The target is the metalloregulator ArsR/SmtB family transcription factor from Nitrincola: MDAVVFFKCLSDSTRLRIINLLQQRGELCVCELMTALQESQPKVSRHLAQLRNCGLLKDQRRGQWVYYRINPALPAWTADVLNASCQGESQQLASDQQNLLNQQSTDPCGQPDTL

The starting design is a 93-residue minibinder: MNRILTKPEQEDFLMAMEDLLIPLFKENGVDQEEAFDDYDKHMEEVLKQPGLTPSTMNKAFAELLFKLKRKFGLDEELVLEVKEEMEEVIKNN

Modelled complex:
């Protein structure tokens, strides 16, 4: 992957937050990302599509849900950059992850706080 | 084709809409961040409705297109081409 393409794709606050969340969590669905970011589904889906189109994300359908993960085919140097990004953005990342922990739902994609 | 859409299917339609809107905004020299704010607000309200079908999603997209056309002065022929392309996405789903 061209490094300029990689950094251009990450030059947005929402996309950077998504990538950092996925680096820490492995896989998330759109509803989990909406909860973590406290953003609307159209906005989150738009940034996910941009990240997929530039080659940073992969999506996989499992049952009724689409899961997103960092593209495992990315060059090894990108892993070091993403780890540094998580460390440099640690306050925002911790806040975003706390939003997921505060949400008590057995089905976060498509259902509100269901116990 | 007028089945109730699952959450992944709703996401597929949102991504298809965005794929059509990006070149439309670029061709018309529109500030994409401002235009997508309007898209986000419009579609957020649409997605709150229960029982969404491909037909209701298509109708919602057509309403959005004409709102964006009026606000940003988009070229009418390009708007109609995007509307027809979305109708093809609906038929091929």

The site centers on a target helix running from Q41 to N53, with S40 in the loop just before it and R61, W65, V66 and Y68 on nearby strands. Binder helix 1 reaches across those strands to the target helix, while binder helix 2 gathers around target P42 and R46.

All structures and binding effects here are computed by a model, not measured. Each mutant makes one substitution in the working design, the best sequence so far, and is compared with it.

## D40V

What happens when D40, on binder helix 2, becomes valine?

Result: Predicted affinity increases greatly, and D40V joins the working design. The aspartate lies against target P42 and K43 and forms a salt bridge with R46. Valine gives up the charge but touches all of them, suggesting that a small nonpolar group suits the proline ring and the hydrocarbon stems of lysine and arginine. Meanwhile, binder E11 and E18 gain hydrogen bonds to target S45, and binder M15 leaves target S45 and A49.

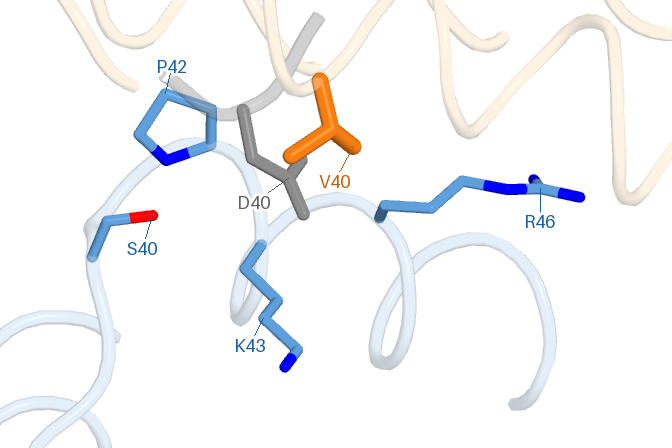
D40V, with the old side chain in gray, the new one in orange, and target S40, P42, K43 and R46 in blue. Each close-up shows one of several predicted models, with close polar atoms joined by dashes; the discussion ignores those that don't recur across predictions.

## P8R

How does arginine fare in place of P8, early in binder helix 1?

Result: The mutant comes out behind in the prediction. Arginine keeps proline's contacts with target Q64 and W65 and adds a hydrogen bond to Q64, so the contacts do not explain the loss.

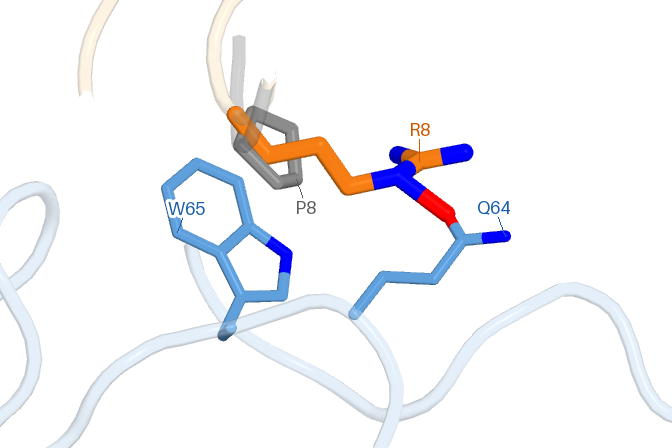
P8R beside target Q64 and W65.

## E44Q

What does swapping E44 on binder helix 2 for neutral glutamine do?

Result: Predicted affinity decreases. Like glutamate, glutamine hydrogen-bonds to target S40 and rests against S40 and P42. Elsewhere, binder L47 loses target Q41, while binder E33 gains a hydrogen bond to target Q50. No clear cause emerges from this exchange.

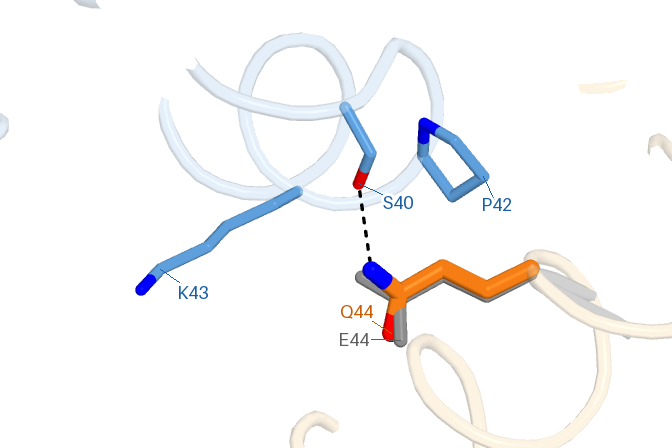
E44Q with target S40, P42 and K43.

## P8L

What if binder P8 becomes leucine?

Result: P8L falls behind the working design in the prediction. Leucine stays on target W65 but trades Q64 for C109 and G110, and binder K7 loses W65. Since arginine also trails here, proline's rigid ring may help shape the start of the helix.

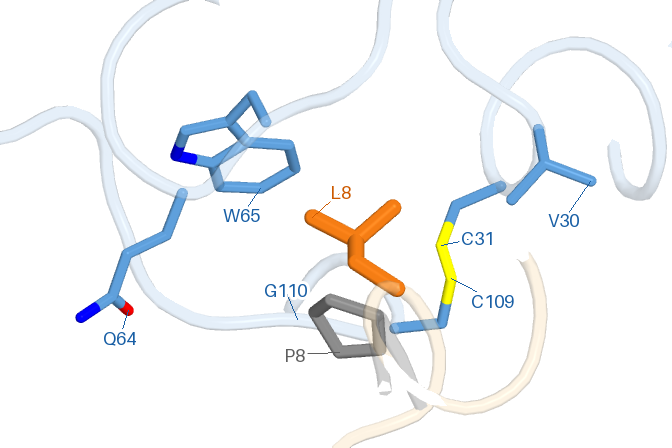
P8L among target Q64, W65, C109 and G110.

## L14V

Does shortening L14 on binder helix 1 to valine make a difference?

Result: Predicted affinity is about the same, so leucine stays. Leucine reaches target Q41, P42 and S45, whereas valine only grazes S45. Binder E11 also loses its hydrogen bond to target Y68, and binder E33 gains one to target Q50. Leucine's full reach appears dispensable.

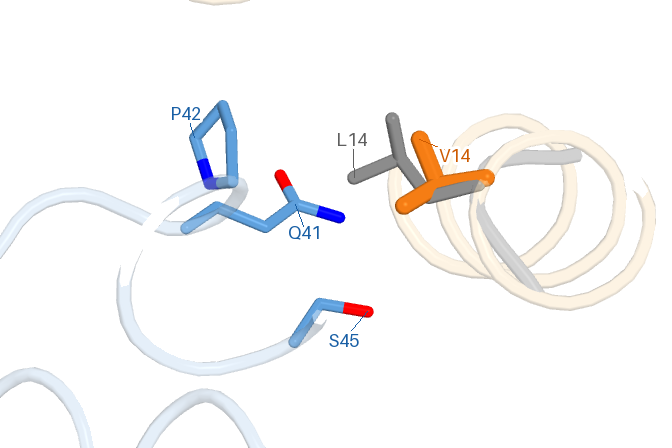
L14V facing target Q41, P42 and S45.

## L47F

What comes of an aromatic ring, phenylalanine, at L47 on binder helix 2?

Result: The mutant comes out roughly level in the prediction and is not kept. Phenylalanine meets target Q41 and P42 just as leucine does. Binder K7, E18 and V40 lose packing against target W65, S45 and P42, respectively, at no evident net cost.

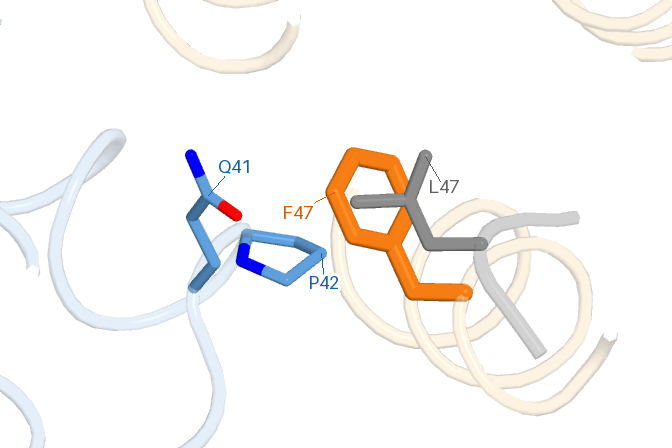
L47F next to target Q41 and P42.

## E44T

How does the shorter threonine compare with binder E44?

Result: Predicted affinity drops. Threonine preserves the hydrogen bond to target S40 but no longer nestles against S40 and P42, and binder V40 also loses P42. The hydrogen bond alone seems insufficient, and threonine's branching near the backbone may suit the helix poorly.

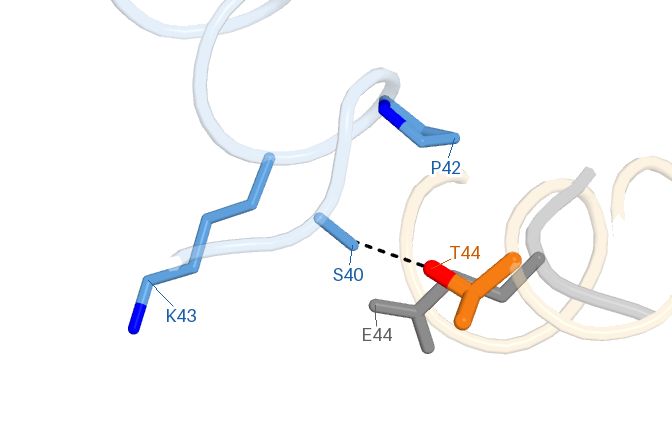
E44T near target S40, P42 and K43.

## E11I

What follows when E11 on binder helix 1 turns into nonpolar isoleucine?

Result: E11I comes out far behind in the prediction. Glutamate touches target V30 and hydrogen-bonds to S45 and Y68. Isoleucine contacts target V30, Q41 and W65 but cannot make those bonds, and binder V40 slips off target P42. The target's hydroxyl groups probably favor a polar partner here.

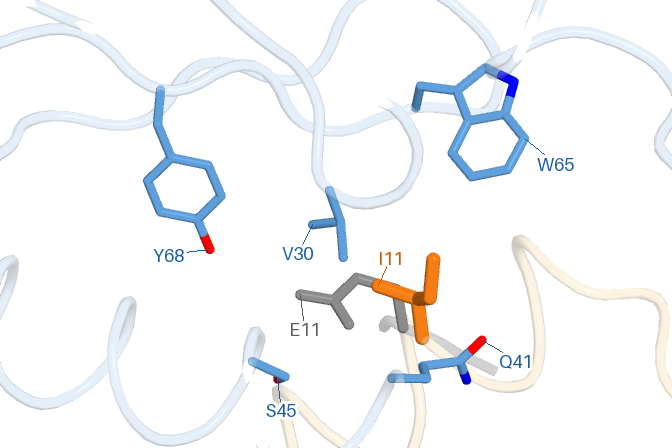
E11I surrounded by target V30, Q41, S45, W65 and Y68.

## D12W

What is the effect of a bulky tryptophan at D12 on binder helix 1?

Result: There is little change in predicted affinity, and aspartate remains. Its salt bridge with target R61 gives way to contact with V66 and a hydrogen bond to the Q64 backbone. Among other adjustments, binder K7 moves from target W65 to C31, and binder E18 gains a salt bridge with target R52. Gains and losses may cancel.

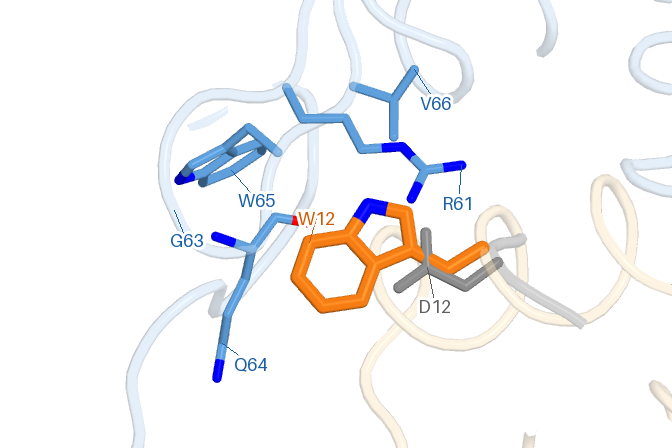
D12W alongside target R61, Q64 and V66.

## E44P

How does the design respond to proline at binder E44?

Result: Predicted affinity decreases sharply. Glutamate sits against target S40 and P42, but the model cannot place this mutant reliably, so its contacts are unknown. Proline lacks the backbone NH that helices use for hydrogen bonding and plausibly distorts helix 2.

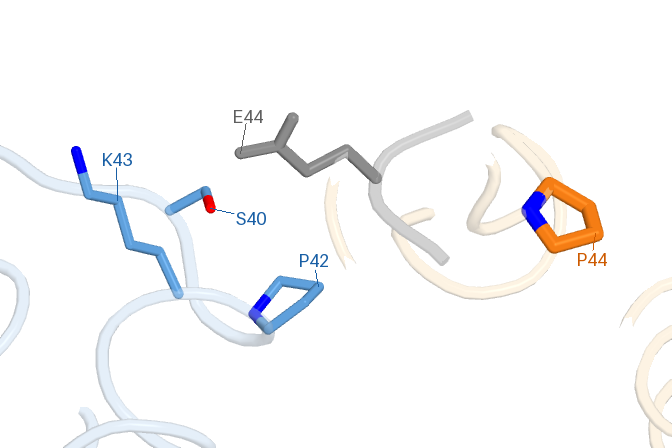
E44P laid onto the earlier design's pose, with target S40, P42 and K43.

## D19N

What if D19 on binder helix 1 becomes uncharged asparagine?

Result: The prediction is essentially a tie, leaving the working design as it is. Aspartate forms a salt bridge with target R52, while asparagine finds no lasting partner. The bridge appears to add little, as is common for charge pairs that compete with water.

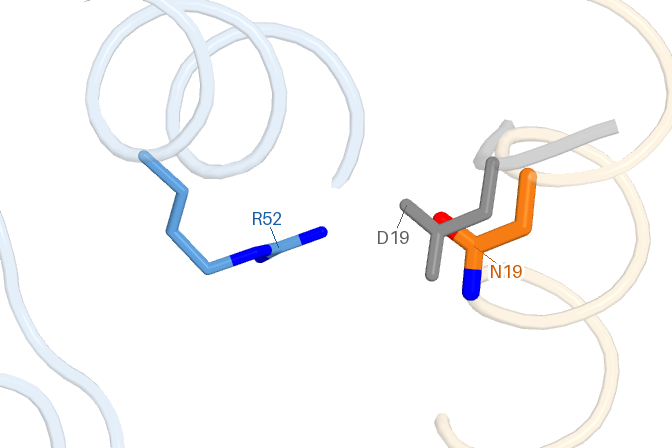
D19N opposite target R52.

## E44L

Where does a hydrophobic leucine at binder E44 leave the design?

Result: It lands far behind in the prediction. Leucine loses the hydrogen bond to target S40 and only brushes S40 and P42, while binder L47 comes away from target Q41. Leucine is generally comfortable in helices, so a poor fit to this surface is the likelier cause.

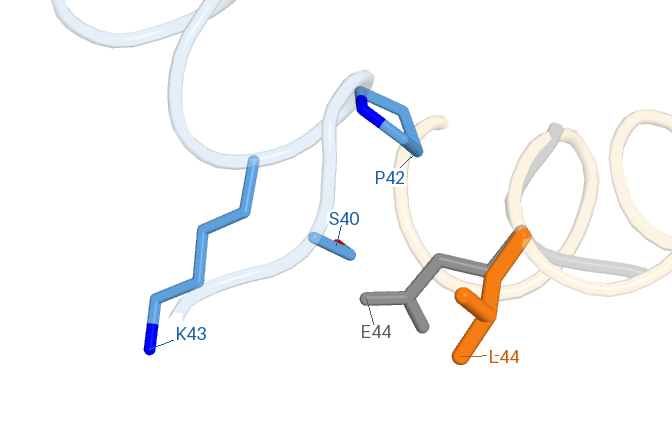
E44L beside target S40, P42 and K43.

## E44W

And what about tryptophan in place of binder E44?

Result: Predicted affinity holds about steady, and glutamate is retained. Tryptophan lacks the hydrogen bond to target S40 but still lies against S40 and P42. Its broad ring may compensate, which suggests that neither the bond nor the negative charge is strictly required.

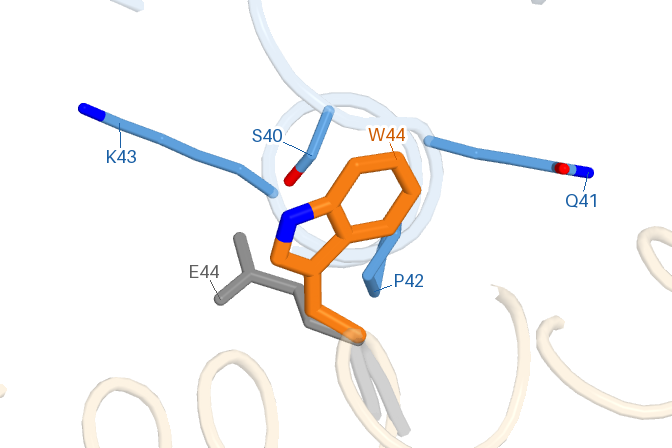
E44W with target S40, Q41, P42 and K43.

## E11P

What does proline do at binder E11?

Result: The mutant trails in the prediction. The hydrogen bonds to target S45 and Y68 disappear, and the binder shifts, setting proline against target V66 and Y68. Binder M15 gains target L48, A49 and Y68, but binder K7 and P8 leave the target's Q64 and W65 patch. As with isoleucine, losing the polar group may be responsible.

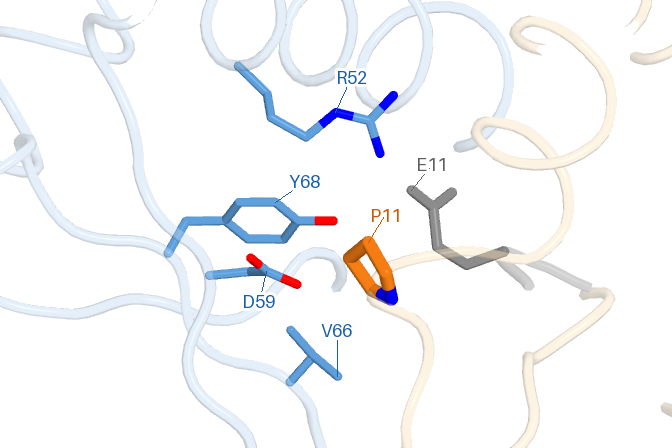
E11P, with the old binder laid onto the new pose, near target R52, D59, V66 and Y68.

## D75S

Does changing D75, in a binder loop, to serine matter?

Result: Predicted affinity is essentially unchanged, and the substitution is set aside. Neither residue makes a persistent contact with the target, which fits a position away from the interface.

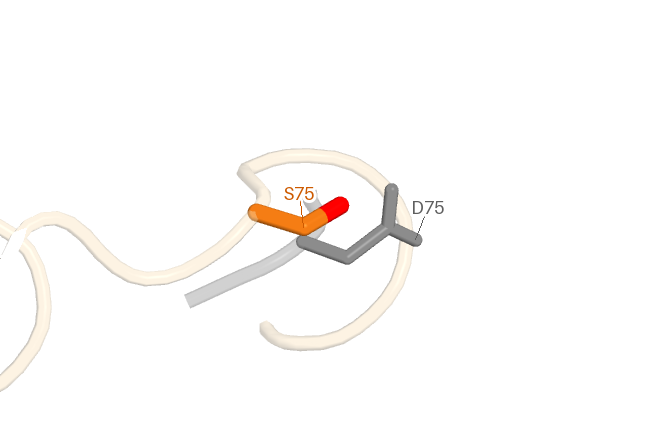
D75S, with no target residue close enough to be drawn.

## L47Y

How does tyrosine perform at binder L47?

Result: L47Y runs about even in the prediction and is not carried forward. Tyrosine keeps leucine's contacts with target Q41 and P42, though binder L14 and V40 lose P42 and binder E18 loses packing against target S45. As with phenylalanine, a ring seems to fit without adding anything.

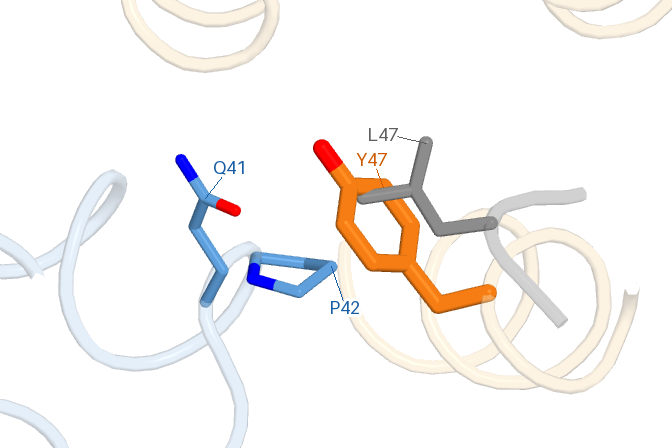
L47Y facing target Q41 and P42.

## F36V

What happens if F36 on binder helix 2 is exchanged for valine?

Result: A large decrease in predicted affinity follows. Both side chains touch target R46, and binder Y39 gains a hydrogen bond to it. However, binder E18 loses its hydrogen bonds to target S45 and the R46 backbone. A flat aromatic face may support the arginine, and the interface around it, in a way valine cannot.

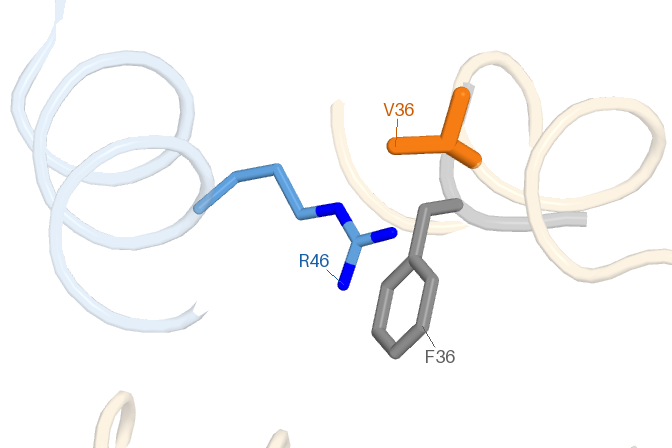
F36V next to target R46.

## E18S

How does a small serine compare with E18 on binder helix 1?

Result: The mutant comes out ahead in the prediction, and E18S enters the working design. Glutamate contacts target S45 and A49 and hydrogen-bonds to S45 and the R46 backbone; serine simply rests against R46. Binder M15 now settles onto target S45, L48 and A49, so the smaller residue may make room for methionine. That gain seems to outweigh the contacts that binder E11, L14 and L47 lose with target Y68, S45 and Q41, respectively.

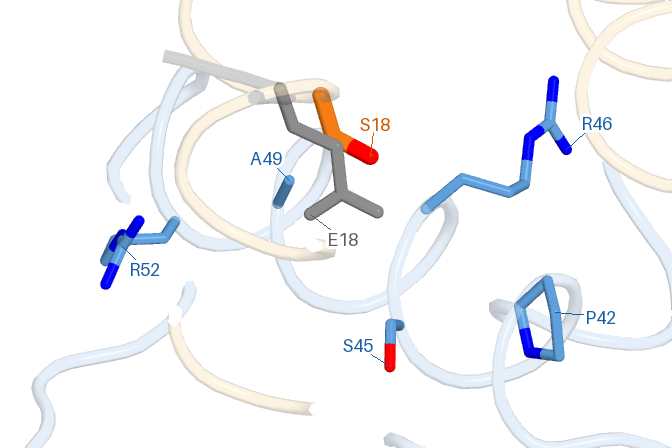
E18S among target P42, S45, R46, A49 and R52.

## D12N

What changes when binder D12 becomes asparagine?

Result: Predicted affinity barely moves, so aspartate stays. The salt bridge with target R61 becomes a hydrogen bond to the same residue. Together with D12W, this suggests that the charge is optional.

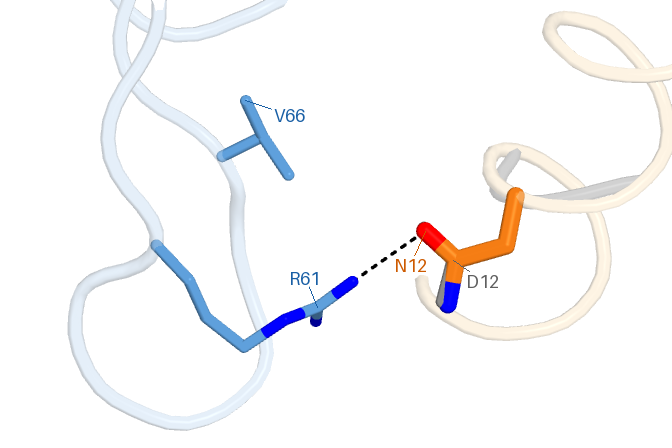
D12N near target R61 and V66.

## What this target wants

The best design overall is D40V+E18S, which has a confidently modelled interface and comes out far ahead of the start in the prediction: MNRILTKPEQEDFLMAMSDLLIPLFKENGVDQEEAFDDYVKHMEEVLKQPGLTPSTMNKAFAELLFKLKRKFGLDEELVLEVKEEMEEVIKNN

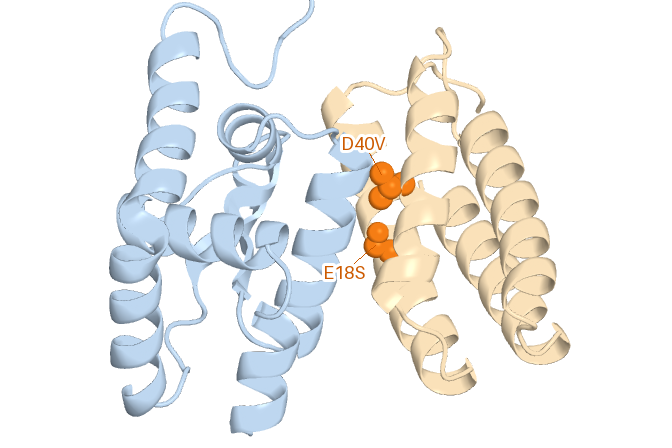
The whole final complex, with the target in pale blue, the binder in pale orange, and side chains that differ from the start as orange spheres.

The predictions favor a close fit around the target helix, especially P42, S45 and R46. On binder helix 2, that means a compact nonpolar valine at position 40 and an aromatic ring at 36, both against target R46. Binder position 44 does best with glutamate or tryptophan covering target S40 and P42, although glutamine shows that those contacts alone are no guarantee.

On binder helix 1, the predictions favor proline at position 8 against target Q64 and W65, and a hydrogen-bonding glutamate at binder position 11, whose final partners are target Q41 and S45. They also prefer a small serine at binder position 18, with neighboring M15 spread over target S45, L48, A49 and Y68.

Binder positions 12, 14, 19, 47 and 75 tolerate the substitutions tried, and the individual salt bridges tested all appear replaceable. The predictions argue against replacing binder P8, shrinking F36, making E11 nonpolar, or putting glutamine, threonine and especially leucine or proline at position 44.